# Shaping a minibinder against ribosomal RNA small subunit methyltransferase D

The target was ribosomal RNA small subunit methyltransferase D from Alphaproteobacteria, or possibly one domain of it. The site consisted of an exposed β-strand, a neighbouring helix and the surrounding loops.

Target sequence: MVSIIGGKNKKTKIEVPKELVRPTSSKKRESIFSILESTSLKNNNNIYKDQFFLDLFAGTGALGLEAISRGAKFCYFFESSEKVINILKNNCIKICKNNNFQIIKEDLNKSNFSIIINSISVIFIDPPYEMNVIANILKSLLKNNLISKKTIIVAECEINTVIEVPTCLNVFNEKFYGKTKILFIKKTN

Starting binder, 87 residues: MMKIKVGIEKIGDNFFVELRVRRYGDKPDLERWKMMKTLEDVLEFAEILIRRIYEGDEEFNDKENMLENIKEVKEEIKKQVKEVLAQ

Backbone model:
Amino acid sequence: MVSIIGGKNKKTKIEVPKELVRPTSSKKRESIFSILESTSLKNNNNIYKDQFFLDLFAGTGALGLEAISRGAKFCYFFESSEKVINILKNNCIKICKNNNFQIIKEDLNKSNFSIIINSISVIFIDPPYEMNVIANILKSLLKNNLISKKTIIVAECEINTVIEVPTCLNVFNEKFYGKTKILFIKKTN
Amino acid sequence: MMKIKVGIEKIGDNFFVELRVRRYGDKPDLERWKMMKTLEDVLEFAEILIRRIYEGDEEFNDKENMLENIKEVKEEIKKQVKEVLAQ
């Protein structure tokens, strides 16, 4: 079981499948949201109020549901795993007491993200650790106009992974957690 | 021919709506879950999804088939909403 860290659902436990084990996720989640909130304050902005989040490799929904608990208006959850999708549904129903989520099971390589009509405040990219997935996802997000000047992308990968970030995007912060790192990415202009 | 299945549950004051679309093969290849408050919202969501599928796929660019699918799915939605409200 994993617990929501902050917001109105603080300490609420969400279900985790036995085969999907993610060490120290609460420490990473706390750090991610602290950095997002600090960045938002610097820009005199609220990343949650009336804002939409995108969780591309949702798993149990821990990142997107944390955002909902902290006041995000809505989160789109992408998950392709049959084994995980029912757990994600149950967790979303438990945390999201109204119509502030949509779960999407679709092959991201074939997605044009056509159902997403709102500008996105934060995009989480936390895939299984494969070196080329993040760069391809960033290109797809750009092609489909999902990244605005206000959008912050949060990507997790292994510490030695080199990600070819498109030239219109910039890594503005980076945090290390043992064998993994988290990149904070935004449009350069 | 595209096959679209809808499932509707009532959770509190909302409808929890499942849309499963099978375009190719034996398994659904597009699946959506969303909570919505009104029948009108559910009908609109389904129509928008179906139109986007047809417009994004050259094999399914037949406007008459699209309109028939929309009509059939809307009728099924109305039926299932009536059933869950009667429970």

All structures were computed, and every verdict on binding was a prediction from a modelled interface, not a measurement.

The binder's third strand paired with the target strand through backbone hydrogen bonds. Its first two strands reached the target helix, and its first helix lay near the target loop around Ser114. Each design made one change to the baseline, the best sequence so far, which was initially the starting binder.

## The paired strands and their flanks

Changing Phe45 to Lys, in the binder's first helix, put the design far behind in the prediction. The phenylalanine had only grazed target Gln102 and Ile115, yet the lysine variant could not be placed reliably on the target. Such light contacts did not explain the loss, though the ring may have supported the binder's own fold.

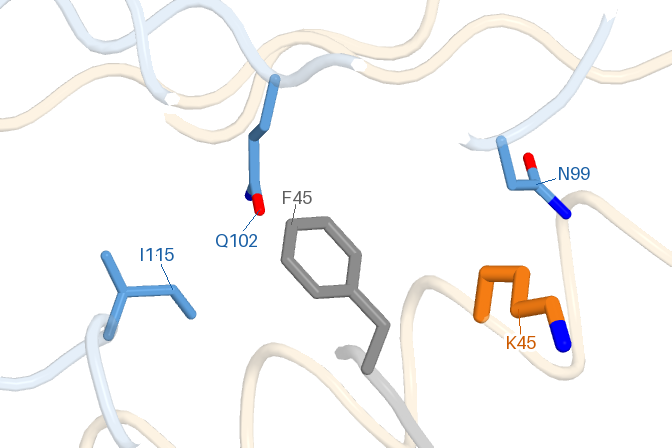
Phe45 to Lys near target Asn99, Gln102 and Ile115, with the old side chain gray, the new one orange and target residues blue. The close-ups each come from a single predicted structure, whose polar contacts are dashed; the text counts only contacts that most of the models share.

With Trp33 changed to Gln in the third strand, the binder was predicted to bind far more weakly. Tryptophan had rested against target Ile85, Lys89, Ile103 and Lys105 while its backbone hydrogen-bonded to Ile103. Glutamine gave no dependable bound arrangement, probably because a smaller, polar side chain could not cover this patch between helix and strand.

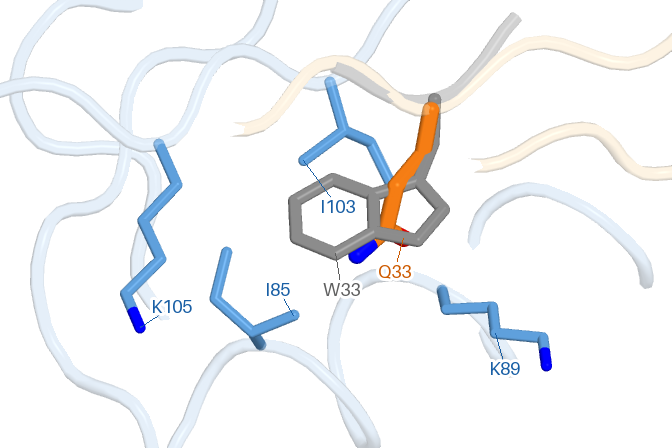
Trp33 to Gln among target Ile85, Lys89, Ile103 and Lys105.

Arg52 to Ala, in the first helix, left predicted binding about the same. Alanine still touched target Ser114 but lost arginine's hydrogen bond to its backbone. A new salt bridge from binder Arg23 to target Glu106 may have compensated. Ties were not carried forward, so Arg52 stayed.

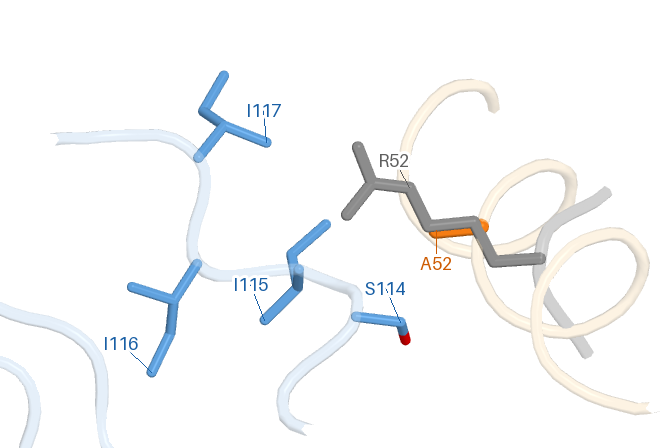
Arg52 to Ala beside target Ser114 through Ile117.

The design changing Met35 to Tyr came out behind in the prediction. This third-strand methionine had lain against target Asn99 and Phe101, and with tyrosine the binder's placement became uncertain. A rigid ring may have fitted poorly where a flexible chain could adapt.

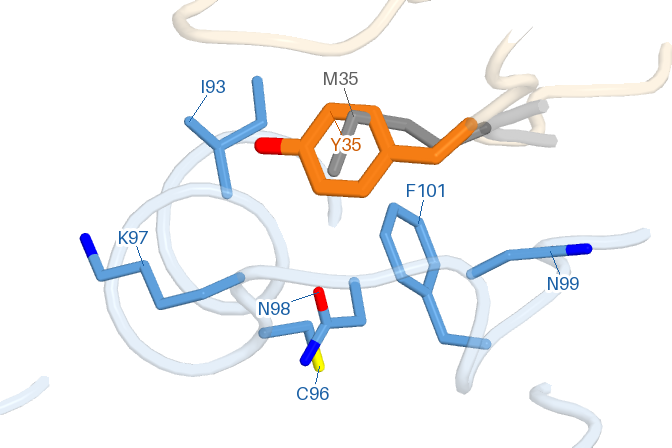
Met35 to Tyr with target Ile93, Cys96 through Asn99, and Phe101.

Tyr54 to His made little difference to predicted binding. Neither side chain at this first-helix position kept steady contact with the target, and the contacts gained and lost elsewhere apparently balanced out.

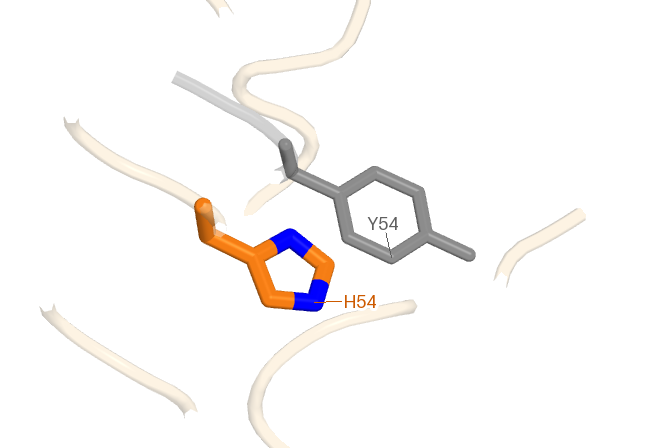
Tyr54 to His, with no target residue close enough to draw.

Changing Glu31 to Trp, in the third strand, produced a predicted tie. It removed a salt bridge to target Lys105, but also a negative charge close to target Glu82, and these effects may have cancelled. Tryptophan still touched Lys105 and kept the backbone hydrogen bond to it.

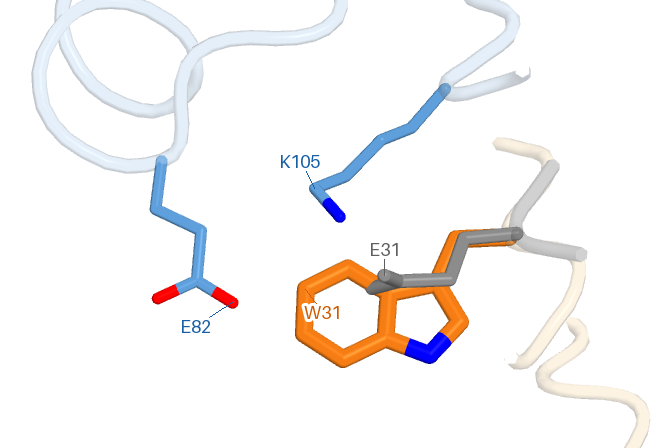
Glu31 to Trp near target Glu82 and Lys105.

Trp33 to Asn fell far behind the baseline in the prediction. As with glutamine, no reliable complex emerged once the ring spanning the target's helix and strand was gone. Either amide residue could in principle make the same backbone hydrogen bond, which suggested that tryptophan's broad nonpolar surface was what mattered.

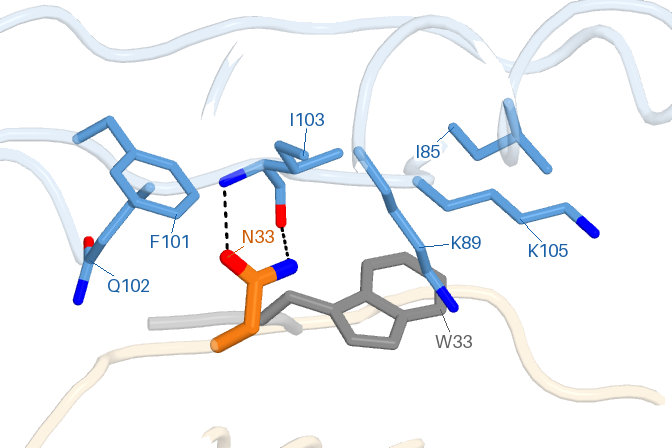
Trp33 to Asn with target residues including Ile85, Lys89, Ile103 and Lys105.

Shortening Ile11 to Val, in the first strand, kept the design level in the prediction. Contact with target Ile93 became faint, and binder Arg52 lost its hydrogen bond to target Ser114, without evident cost.

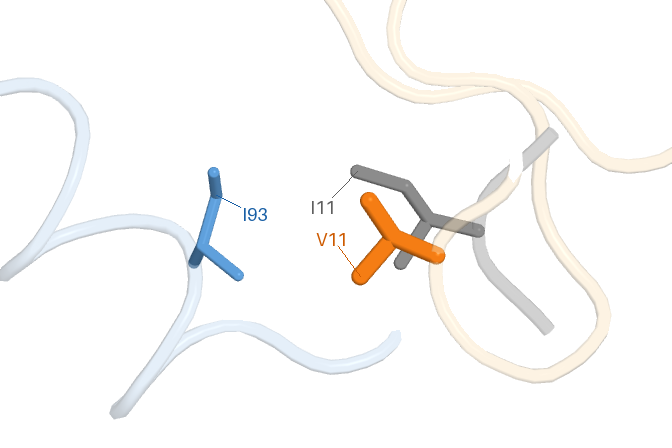
Ile11 to Val opposite target Ile93.

With Lys34 changed to Phe in the third strand, the binder was predicted to bind far more tightly. Lysine had leaned on target Gln102, whereas phenylalanine merely brushed target Phe101, so its own contacts did not explain the gain. Further along the binder, Met35 gained a backbone hydrogen bond with target Asn99, Met36 met that same residue, and Lys37 reached target Asn98. Binder Arg20 no longer sat near the like charge of target Lys89, although binder Leu30 lost touch with target Glu106. Phenylalanine suits β-strands and may have steadied a longer pairing. This design became the baseline.

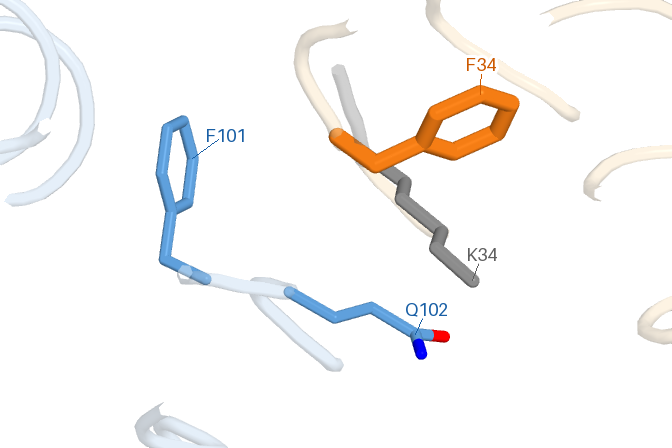
Lys34 to Phe beside target Phe101 and Gln102.

## The target helix and the loop that follows it

On the baseline carrying Phe34, Ile11 to Trp came out behind in the prediction. Both side chains touched target Ile93, so the contacts offered no explanation. Since valine had been tolerated, the position may have preferred a compact, β-branched residue.

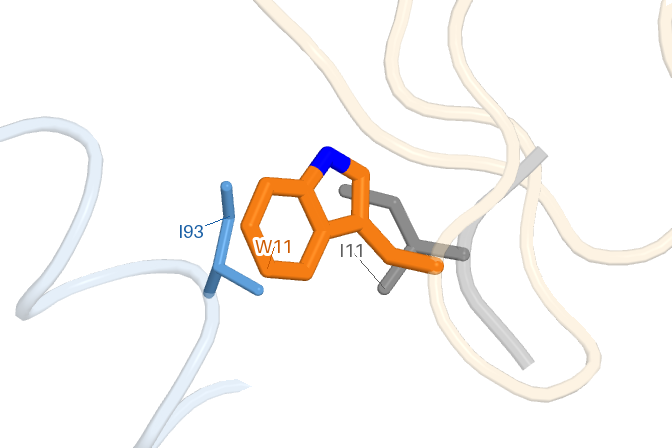
Ile11 to Trp opposite target Ile93.

Enlarging Phe16 to Trp, in the second strand, left predicted binding essentially unchanged. Either ring lay against target Lys89, Ile93 and Phe101, so the smaller one seemed sufficient. A new hydrogen bond from binder Asn14 to target Asn98 brought no clear advantage.

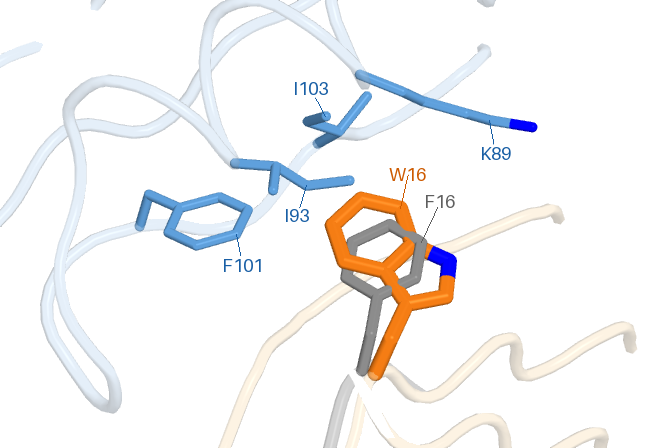
Phe16 to Trp among target Lys89, Ile93, Phe101 and Ile103.

The design changing Met36 to Ala was predicted to bind more weakly. Methionine, at the end of the third strand, had rested against target Asn99, while alanine made no lasting target contact, probably for lack of reach. A hydrogen bond gained between binder Asn14 and the backbone of target Lys97 did not make up the difference.

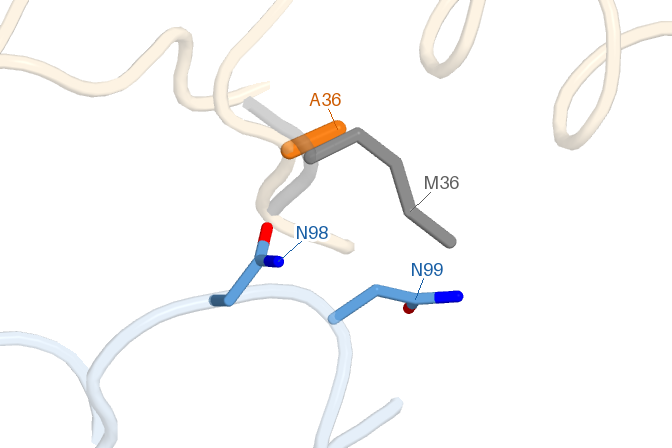
Met36 to Ala near target Asn98 and Asn99.

Met36 to Lys also finished behind in the prediction. Lysine only skimmed target Asn99, and binder Arg52 lost a hydrogen bond to the backbone of target Ser114. Taken with alanine, this suggested that the position needed nonpolar character as well as length.

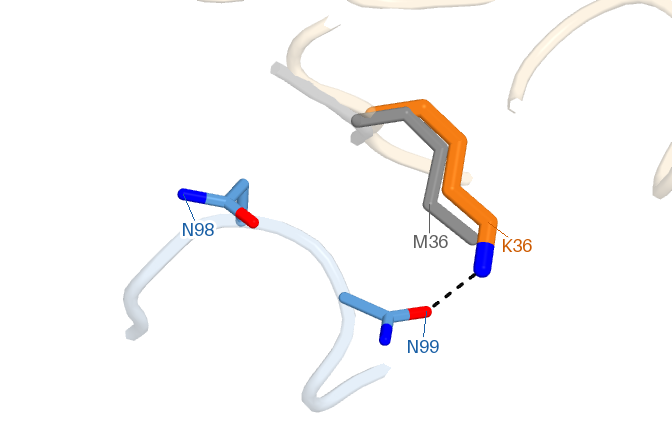
Met36 to Lys near target Asn98 and Asn99.

When Phe16 was changed to His, the binder was predicted to bind far more weakly. Phenylalanine had covered target Lys89, Ile93 and Phe101, and the histidine variant could not be positioned with confidence. Given that tryptophan was accepted, the patch appeared to need a sizeable hydrophobic ring, with histidine too small or too polar.

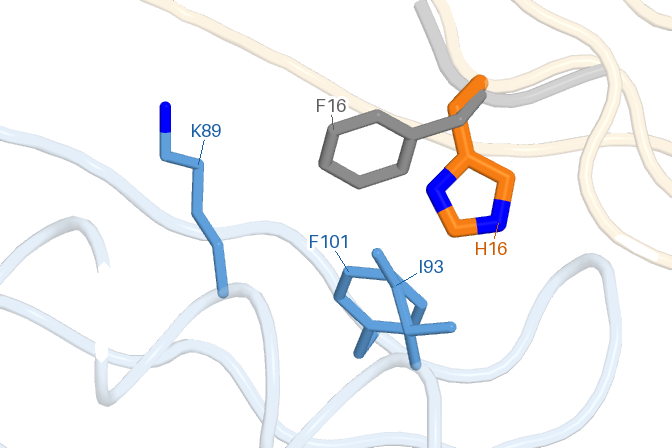
Phe16 to His, laid onto the earlier design's pose, with target Lys89, Ile93 and Phe101.

## The Ser114 loop and the charged end of the target strand

Arg52 to Lys drew level with the baseline in the prediction. Lysine kept the hydrogen bond from its own backbone to target Ser114 and still touched target Ile115 and Ile117, but lost arginine's other contacts with Ser114. As with alanine earlier, arginine's guanidinium group seemed dispensable.

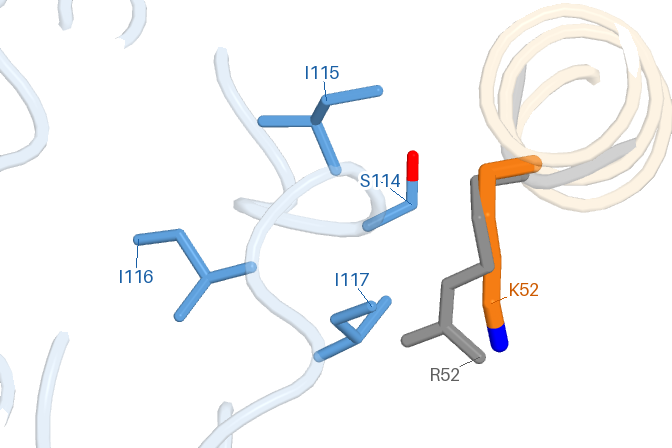
Arg52 to Lys beside target Ser114 through Ile117.

Reversing a charge, Glu31 to Arg, had no clear effect on predicted binding. Arginine traded the salt bridge with target Lys105 for one with target Glu82, and the backbone hydrogen bond to Lys105 remained. With opposite target charges nearby, either sign could find a partner, which may explain the tie.

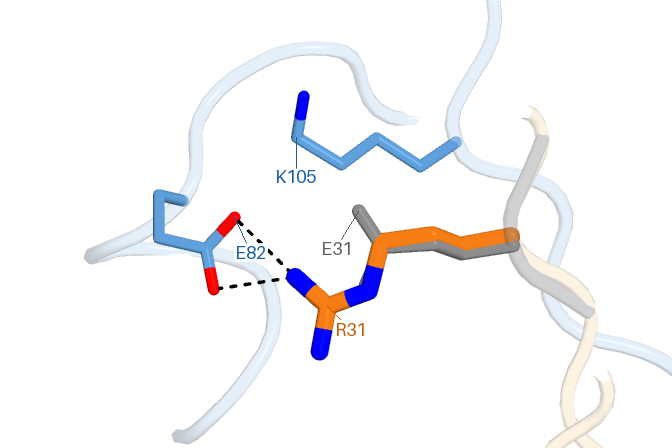
Glu31 to Arg near target Glu82 and Lys105.

Ile11 to Val, now made alongside Phe34, again matched the baseline in the prediction. Valine maintained the contact with target Ile93, so isoleucine's extra carbon appeared to add little.

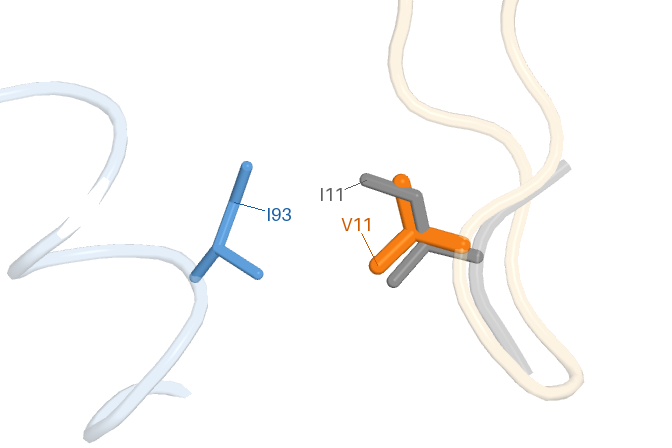
Ile11 to Val beside target Ile93.

Changing Arg32 to Ile, in the third strand, put the design far ahead in the prediction. Arginine had touched target Ile104 and formed a salt bridge with target Glu106, whereas isoleucine settled against target Gln102 and Ile115. Binder Arg23 took over the salt bridge, Leu30 regained contact with target Glu106, and Ile53 met target Ile115. In exchange, binder Leu49 lost target Gln102 and Arg52 lost target Ile115. Isoleucine probably improved the hydrophobic cluster around Ile115 while Glu106 kept a charged partner. The change was carried forward.

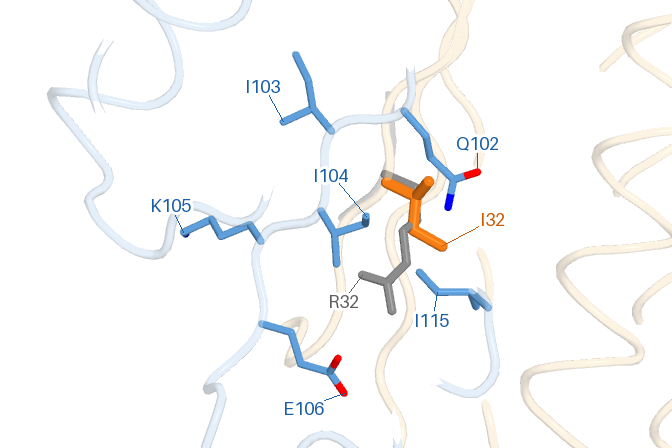
Arg32 to Ile with target Gln102 through Glu106, and Ile115.

## The whole interface

The best design combined Lys34 to Phe with Arg32 to Ile. Its interface was modelled with confidence, and it was predicted to bind far more tightly than the starting binder.

Final sequence: MMKIKVGIEKIGDNFFVELRVRRYGDKPDLEIWFMMKTLEDVLEFAEILIRRIYEGDEEFNDKENMLENIKEVKEEIKKQVKEVLAQ

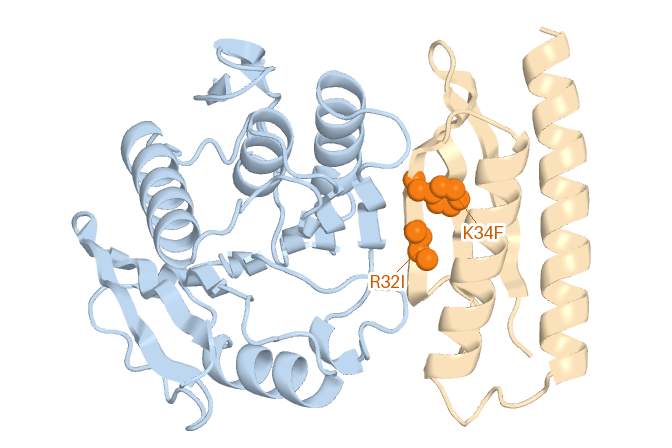
The final complex, with the target pale blue, the binder pale orange and the changed side chains, Ile32 and Phe34, as orange spheres.

The predictions favored a binder strand paired with the target's backbone from Asn99 to Lys105 and lined with hydrophobic side chains. On that binder strand, they preferred β-branched Ile32, broad Trp33, aromatic Phe34, and flexible methionines at 35 and 36. Support came from a large hydrophobic ring at binder position 16, a compact branched residue at 11, and Phe45 in the helix. Binder positions 31, 52 and 54 tolerated every replacement tried.

The predictions argued against small or polar replacements at 16, 33 and 36, tryptophan at 11, tyrosine at 35, and the positive charges seen at 32, 34, 36 and 45. Overall, they favored well-fitted nonpolar surface around the paired strands over any particular salt bridge.